Side-chain swaps in an antibody Fv against a DUF1801 protein

The target, a DUF1801 domain-containing protein from Actinomycetota, presents strands and loops where arginines and lysines mingle with tyrosines and acidic residues. A binder must cover this surface while replacing the water its charged and polar groups give up. No binder here has been made or tested, and all structures and binding effects are predictions.

Target sequence: MDFIERLDEPQRTEIRRVHDLITTVAPDLEVEAGEKIIGYGPYHYRYASGREGDAHLIGLAPRKGSISLYVSCTKDGAYLAESYVDRLPKASIGKSCVRFKRTSDLDLAILRELIAEAARLGPPYVATP

Starting Fv sequence: VH: DVQLVESGGGLVQPGGSRKLSCAASGFTFSKYDMHWVRQAPEKGLEWVAYISKDGDYIYYADTVKGRFTISRDNPKNTLFLQMTSLRSEDTAMYYCARESSPKVPGGYYMNVWGAGTTVTVSS VL: DIQLTQSPASLAVSLGQRVTISCRASESDKFLGDNSMQWYQQKPGQPPKLLIYAADILESGVPARFSGSGSGTDFSLNIHPVEEDDIAMYFCQQIGLKYVTFGGGTKLEIK

Structure prediction before any mutation:
Amino acid sequence: MDFIERLDEPQRTEIRRVHDLITTVAPDLEVEAGEKIIGYGPYHYRYASGREGDAHLIGLAPRKGSISLYVSCTKDGAYLAESYVDRLPKASIGKSCVRFKRTSDLDLAILRELIAEAARLGPPYVATP
Amino acid sequence: DVQLVESGGGLVQPGGSRKLSCAASGFTFSKYDMHWVRQAPEKGLEWVAYISKDGDYIYYADTVKGRFTISRDNPKNTLFLQMTSLRSEDTAMYYCARESSPKVPGGYYMNVWGAGTTVTVSS
Amino acid sequence: DIQLTQSPASLAVSLGQRVTISCRASESDKFLGDNSMQWYQQKPGQPPKLLIYAADILESGVPARFSGSGSGTDFSLNIHPVEEDDIAMYFCQQIGLKYVTFGGGTKLEIK
């Protein structure tokens, strides 16, 4: 896709590798390339407060010196990505974001498991405020 | 061109009232949540109020609750801030700002700002 | 309400150096994720200009020498290399479900 081809190395190779993993593991997620991010599985959300927007179940973005993988889904009231902190030790994991410098820092079997689980769980539902 | 233009500022006495307007052009106004943000002279930015795109949800900073009313007229592409019971600490440049919806978690942002209009509360 | 503590309040650096501006939230946002942090540049006499949103996404037209990082409560804006055009105030911001808050600002000067 043009988004990936426009990237400089080494990020183009790294982003393509993760993109291919996502599309292989979760082929039913619609791919939507934006200007800054590749989105997988678009959905619309609305909070009781009236805040709303469009998001993607999975997002993949090149950053300066890193790669951000966004995983929006929740499991048992927590963000799915948080449960992978100990299994992806070289990634910096926030609630919904897995950040890493290069794919060689990750166990790709564990990353594949995360992607597969996200695809099965689907769009997040967190306690509505 | 996407543009926001504030008006209605000026000098007002303490306890007085003033209504600010913000005229939007170059985009579909009714599709965007809107804010007022102010900045006192030589100070930082302070959020004032929010209104959802359809006008159904409104939130205020604690410092202005009960005194300020945000509203919008979508057919006229205009945002308003009615200010009453004005105090000297309300002296500031008042900006209107357009919020954009995120495509990732936690990403709301204000990407279009007007140039501001100054309200000076002085005796 | 969440409070943002921005540091340093001011700094002066030489052209070409790296600047790191810190923003700490009093708590993590529970509902919009741990990446809700925006950075704005404001030059004298001008409105704020968006640089970064969602912690690390660069706004269109913003030079690649700007970058953001962090999650949860600790966020940073990086500028490298610093250029003369970067003389400005910088503000962090968080937008939650029912609130908006700004950091106190950081003044950047070139010495």

Binder residues are marked HC (heavy chain) or LC (light chain), and unmarked residues are the target's. Numbering is sequential along each chain. Each round alters the template, the best design so far, and is compared with it.

In round 1, introducing LC Ser28Asp + Lys30Pro is predicted to improve binding. In CDR-L1, LC Ser28 hydrogen-bonds to target Lys95, whereas the aspartate packs against it. LC Lys30 grazes that lysine, and the proline instead grazes Tyr79. Adding negative charge and removing positive charge plausibly suits Lys95, though neither swap is isolated. Both enter the template.

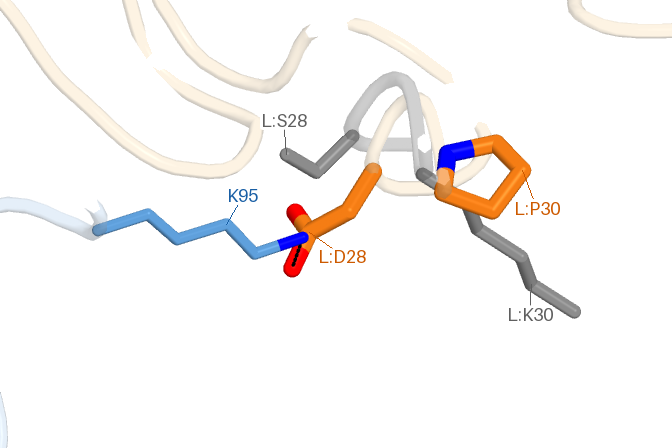
LC Ser28Asp + Lys30Pro near target Lys95, with old side chains gray, new ones orange and target residues blue. Here and below, any dashes link polar atoms that lie close in one sampled model; the text follows the consensus of the predictions, so the two can differ.

For round 2, HC Tyr50Lys + LC Asp56Tyr, the predicted verdict on binding is much worse. HC Tyr50 in CDR-H2 packs against Arg51, and lysine puts a like charge there. LC Asp56 in CDR-L2 forms salt bridges to Arg63 and Arg99 and hydrogen bonds to Ser68 and Tyr70. Tyrosine packs against both arginines but loses these side-chain bonds, so both sites appear to lose charge complementarity.

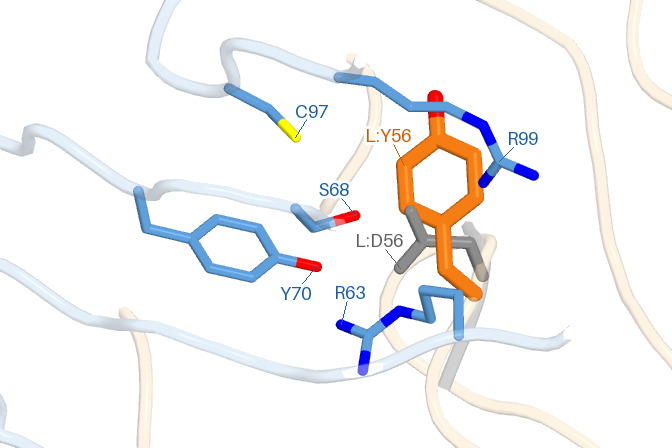
LC Asp56Tyr with target Arg63, Ser68, Tyr70, Cys97 and Arg99.

In round 3, HC Tyr50Asp + HC Ser101Gly + LC Leu97Asn likely makes a looser binder. HC Asp50 gains a salt bridge to Arg51, while HC Gly101 loses a marginal contact. In CDR-L3, LC Asn97 trades leucine's packing on Arg51 for hydrogen bonds to Ser49. The pose shifts, costing HC Lys53 its salt bridge to Glu52 and HC Tyr57 its packing on Ser49 and Gly50, which may outweigh the new bonds.

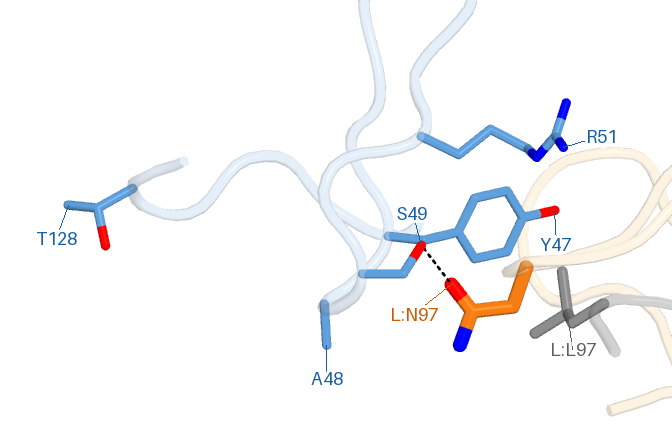
LC Leu97Asn with target Tyr47, Ala48, Ser49, Arg51 and Thr128.

Round 4, HC Tyr59Phe + LC Asp34His + LC Ile57Val, is flagged for a predicted affinity loss. HC Phe59 lacks the hydroxyl that bonds to the Ser49 backbone. LC His34, like the aspartate, only skims the Lys95 loop, and LC Val57 keeps Arg63 packing while adding Lys36. The missing hydrogen bond and the lost acid near Lys95 are both plausible causes.

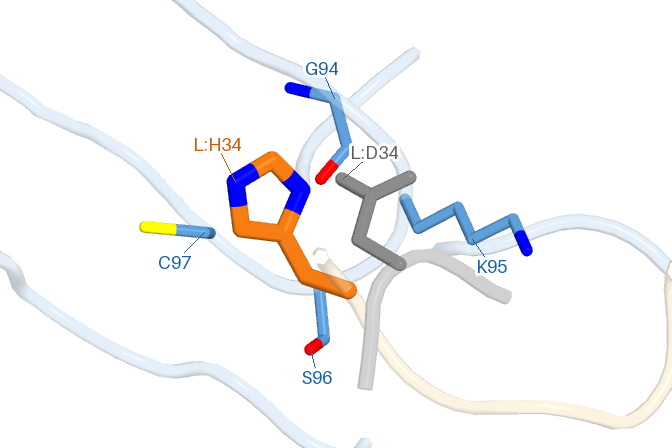
LC Asp34His with target Gly94, Lys95, Ser96 and Cys97.

If LC Asp28Asn + Asp56Tyr is introduced, as in round 5, binding is expected to weaken. LC Asn28 still packs on Lys95 but is neutral. LC Tyr56 again substitutes packing for salt bridges. The loss is smaller than in round 2, hinting that HC Tyr50Lys adds its own penalty there.

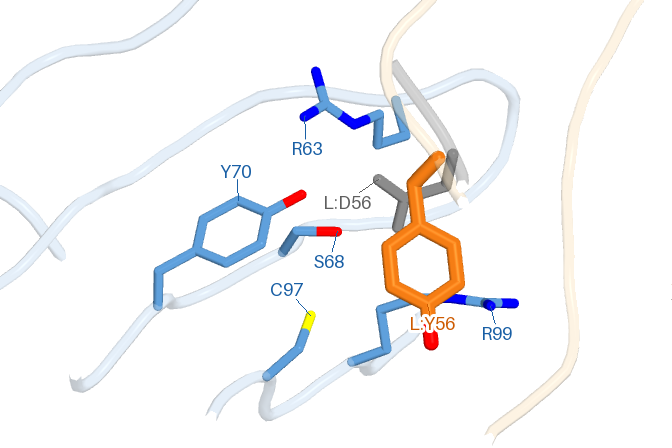
LC Asp56Tyr beside target Arg63, Ser68, Tyr70, Cys97 and Arg99.

For round 6, HC Tyr50Ala + HC Val104Phe + LC Tyr53Thr, the computed verdict is far weaker binding. HC Ala50 no longer reaches Arg51, and LC Leu97 also stops packing there. In CDR-H3, HC Phe104 lies against Ile37, whereas valine meets Tyr70. Framework LC Thr53 loses a faint Lys36 contact. Uncovering Arg51 probably contributes to the loss.

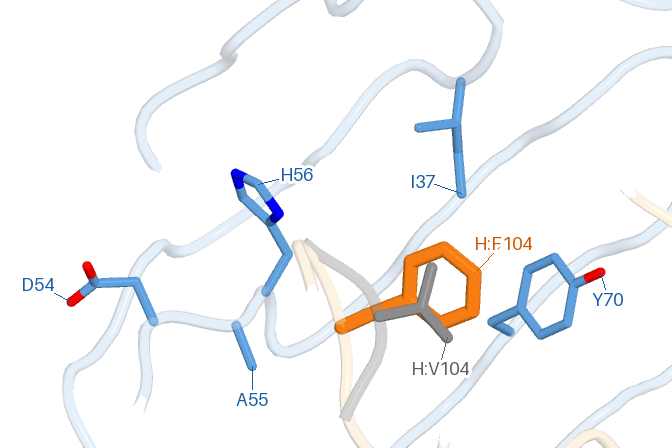
HC Val104Phe with target Ile37, Asp54, Ala55, His56 and Tyr70.

In round 7, HC Tyr50Trp + HC Val104Ser + LC Ile95Asp likely gives a much looser binder. The original residues respectively pack on Arg51, pack on Tyr70 and brush Arg51. The variant cannot be placed reliably on the target, so there are no new contacts to explain the result.

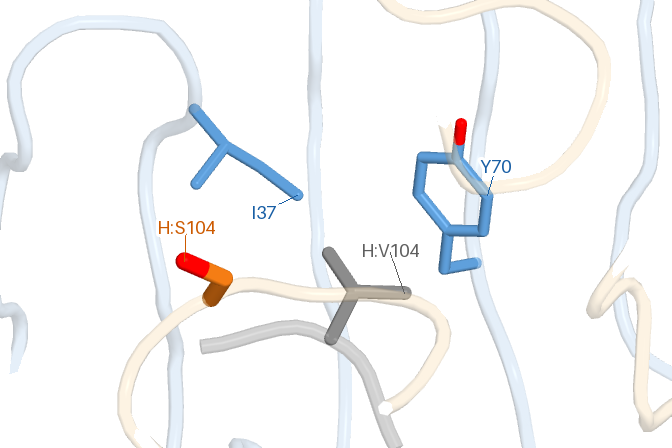
HC Val104Ser with target Ile37 and Tyr70, the variant overlaid on the template's pose.

Round 8, HC Pro105Ser + LC Asp56Asn, draws a flag for lower predicted affinity. HC Ser105 gives up proline's packing on Ala55. LC Asn56 resembles aspartate in shape, yet loses both salt bridges and only skirts Tyr70 and Arg99, which suggests that charge matters here. Nearby, LC Leu58 and LC Ser60 lose hydrogen bonds to Lys36.

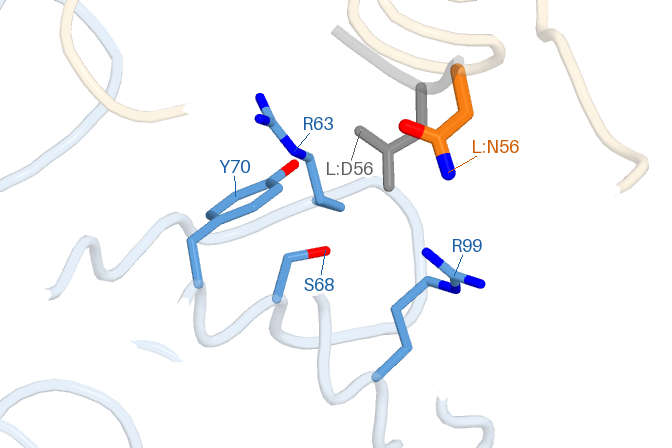
LC Asp56Asn with target Arg63, Ser68, Tyr70 and Arg99.

With LC Asp56Tyr + Leu97Arg in round 9, binding is predicted to weaken. LC Tyr56 retains only packing on Arg99. LC Arg97 keeps the Tyr47 contact and adds a backbone hydrogen bond to Ser49, but no longer packs on Arg51. Both swaps make the binder more positive near target arginines, which is probably unfavorable.

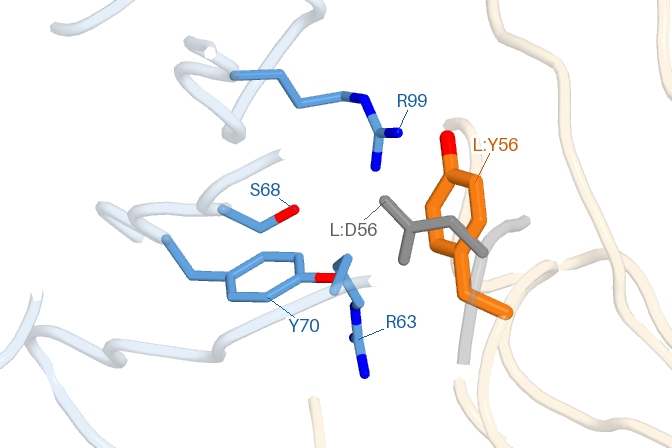
LC Asp56Tyr near target Arg63, Ser68, Tyr70 and Arg99.

The modelled verdict on round 10, HC Tyr50Glu + LC Asp56Gln, is much weaker binding. The pose shifts and neither new residue holds a lasting contact, so HC Tyr50's packing and LC Asp56's whole network disappear. As in round 3, an acid seems a poor replacement for the ring beside Arg51.

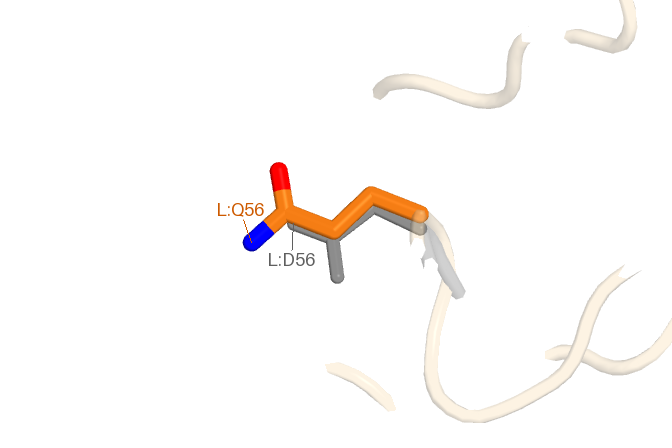
LC Asp56Gln, with the old binder overlaid on the new pose and no target residue near enough to draw.

In round 11, HC Tyr50Phe + LC Ser60Gly likely loosens binding. HC Phe50 preserves the packing on Arg51, while LC Gly60 loses serine's hydrogen bonds to Glu35 and Lys36. Those bonds offer the more visible explanation, although a role for the tyrosine hydroxyl is not excluded.

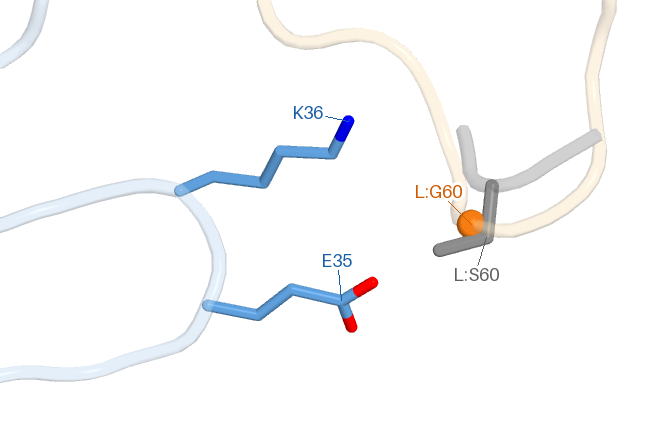
LC Ser60Gly with target Glu35 and Lys36.

Round 12, LC Phe31Val + Tyr53Trp, is flagged for a computed drop in affinity. LC Val31 turns glancing contacts into packing on Tyr47 and a backbone hydrogen bond to Tyr79, while LC Trp53 loses touch with Lys36. The cost may be indirect, since hydrogen bonds to Lys36 and Arg51 vanish elsewhere.

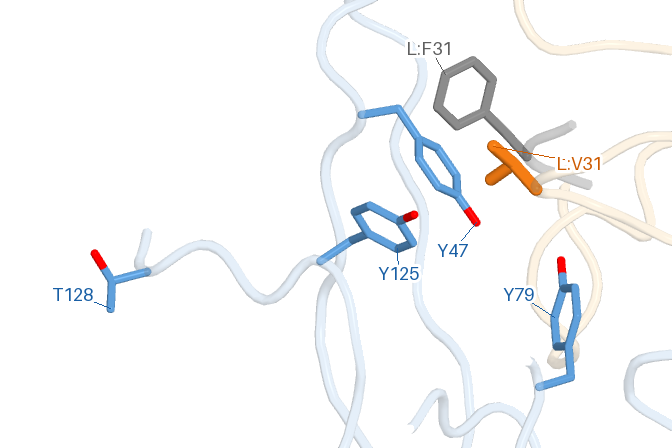
LC Phe31Val with target Tyr47, Tyr79, Tyr125 and Thr128.

If round 13's LC Leu32Phe + Tyr99Pro + Val100Thr is introduced, binding is expected to weaken. LC Phe32 packs on Tyr47 as leucine does, and the other two positions stay clear of the target before and after. HC Tyr50 loses Arg51 and LC Lys98 loses Ser49, perhaps because proline reshapes CDR-L3.

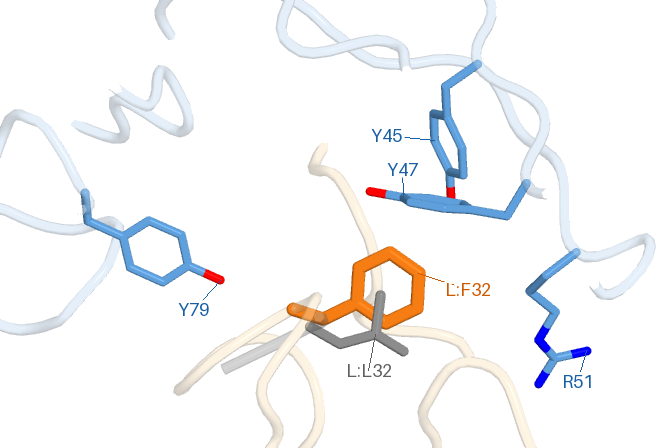
LC Leu32Phe with target Tyr45, Tyr47, Arg51 and Tyr79.

For round 14, HC Tyr59Thr + HC Ser101Val + LC Phe31Ser, the predicted verdict is far weaker binding. The short HC Thr59 loses the bond to the Ser49 backbone, HC Val101 loses slight contacts with Glu52 and Gly53, and LC Ser31 remains peripheral. Packing on His56, Tyr70 and Tyr47 also disappears elsewhere, suggesting a broader loosening.

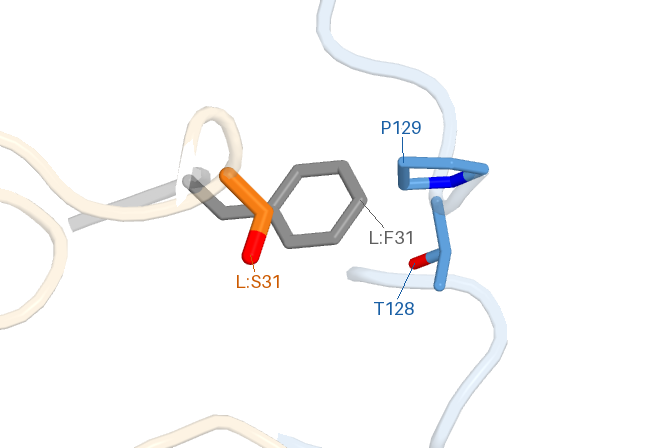
LC Phe31Ser with target Thr128 and Pro129.

In round 15, HC Asp33Ala + HC Tyr59Thr + LC Ile57Val likely yields a far looser binder. HC Ala33 removes an acid at the edge of Arg51, HC Thr59 again misses Ser49, and LC Val57 behaves as in round 4. LC Leu97 also releases Arg51. Both threonine variants fare worse than the phenylalanine variant, hinting that HC Tyr59's ring matters, although other swaps confound the comparison.

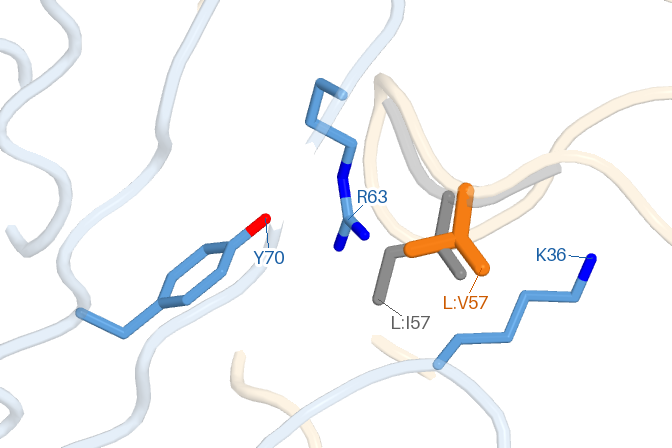
LC Ile57Val with target Lys36, Arg63 and Tyr70.

Round 16, LC Pro30Leu + Leu97Val, is flagged for a large predicted affinity loss. LC Leu30 loses proline's light touch on Tyr79 and may leave CDR-L1 more flexible. LC Val97 keeps the backbone hydrogen bond to Arg51 but gives up packing on Tyr47 and Arg51, with no new bond of its own in return.

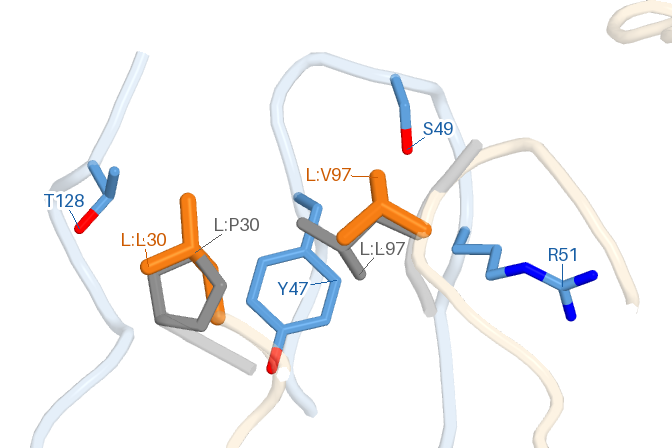
LC Pro30Leu + Leu97Val with target Tyr47, Ser49, Arg51 and Thr128.

In round 17, introducing LC Gly33Glu + Tyr53His + Leu97Glu is predicted to improve binding. Where glycine only brushes Lys95, LC Glu33 hydrogen-bonds to the side chain and backbone of Ser96. LC His53 drops the faint Lys36 contact. LC Glu97 packs on and hydrogen-bonds to Ser49, keeping the backbone bond to Arg51, while LC Phe31 takes over leucine's packing on Tyr47 and Arg51. The added acids plausibly suit this basic surface, but no swap can be credited alone. All three are retained.

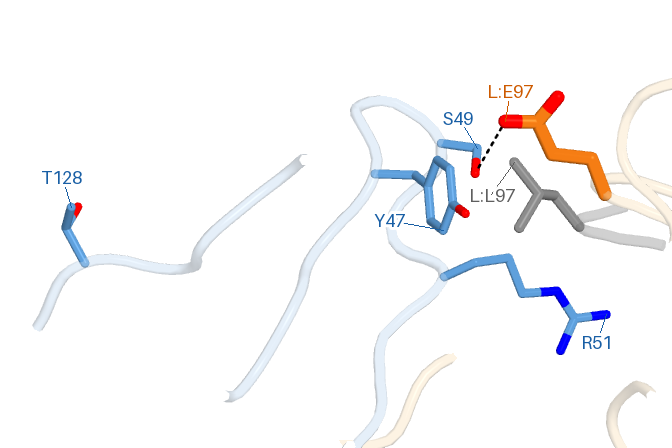
LC Leu97Glu with target Tyr47, Ser49, Arg51 and Thr128.

The best design overall thus carries LC Ser28Asp + Lys30Pro + Gly33Glu + Tyr53His + Leu97Glu. It is predicted to bind far better than the starting Fv, with moderate confidence in its modelled interface.

Final Fv sequence: VH: DVQLVESGGGLVQPGGSRKLSCAASGFTFSKYDMHWVRQAPEKGLEWVAYISKDGDYIYYADTVKGRFTISRDNPKNTLFLQMTSLRSEDTAMYYCARESSPKVPGGYYMNVWGAGTTVTVSS VL: DIQLTQSPASLAVSLGQRVTISCRASEDDPFLEDNSMQWYQQKPGQPPKLLIHAADILESGVPARFSGSGSGTDFSLNIHPVEEDDIAMYFCQQIGEKYVTFGGGTKLEIK

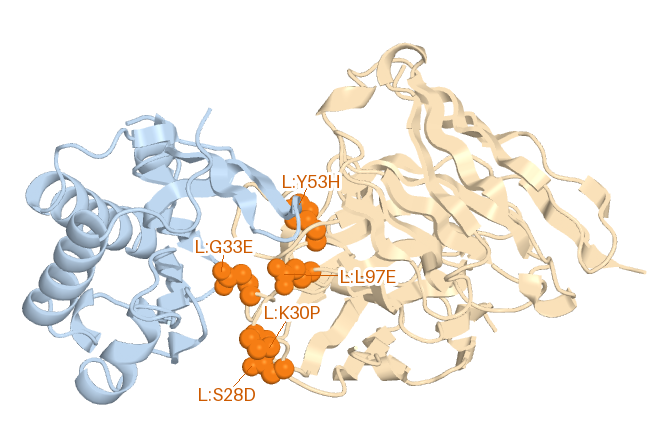
The final complex, with the target pale blue, the binder pale orange and side chains that differ from the start as orange spheres.

The predictions favor a binder that surrounds target Arg51 with both rings and acids: HC Tyr50, HC Tyr108 and LC Phe31 for packing, and HC Asp33 and HC Glu99 for salt bridges. They favor acids at LC 28, 33 and 34 facing Lys95 and Ser96, and LC Asp56 against Arg63. Ser49 is served by hydrogen bonds from HC Tyr59 and LC Glu97, Glu52 by the positive HC Lys53, and Ile37 and Tyr70 by the compact, nonpolar HC Val104. Since swaps are always combined, individual roles remain inferences. Still, the predictions argue against replacing HC Tyr50 or HC Tyr59, neutralizing LC Asp56, placing positive charge near Arg51, or shortening LC 97 to valine.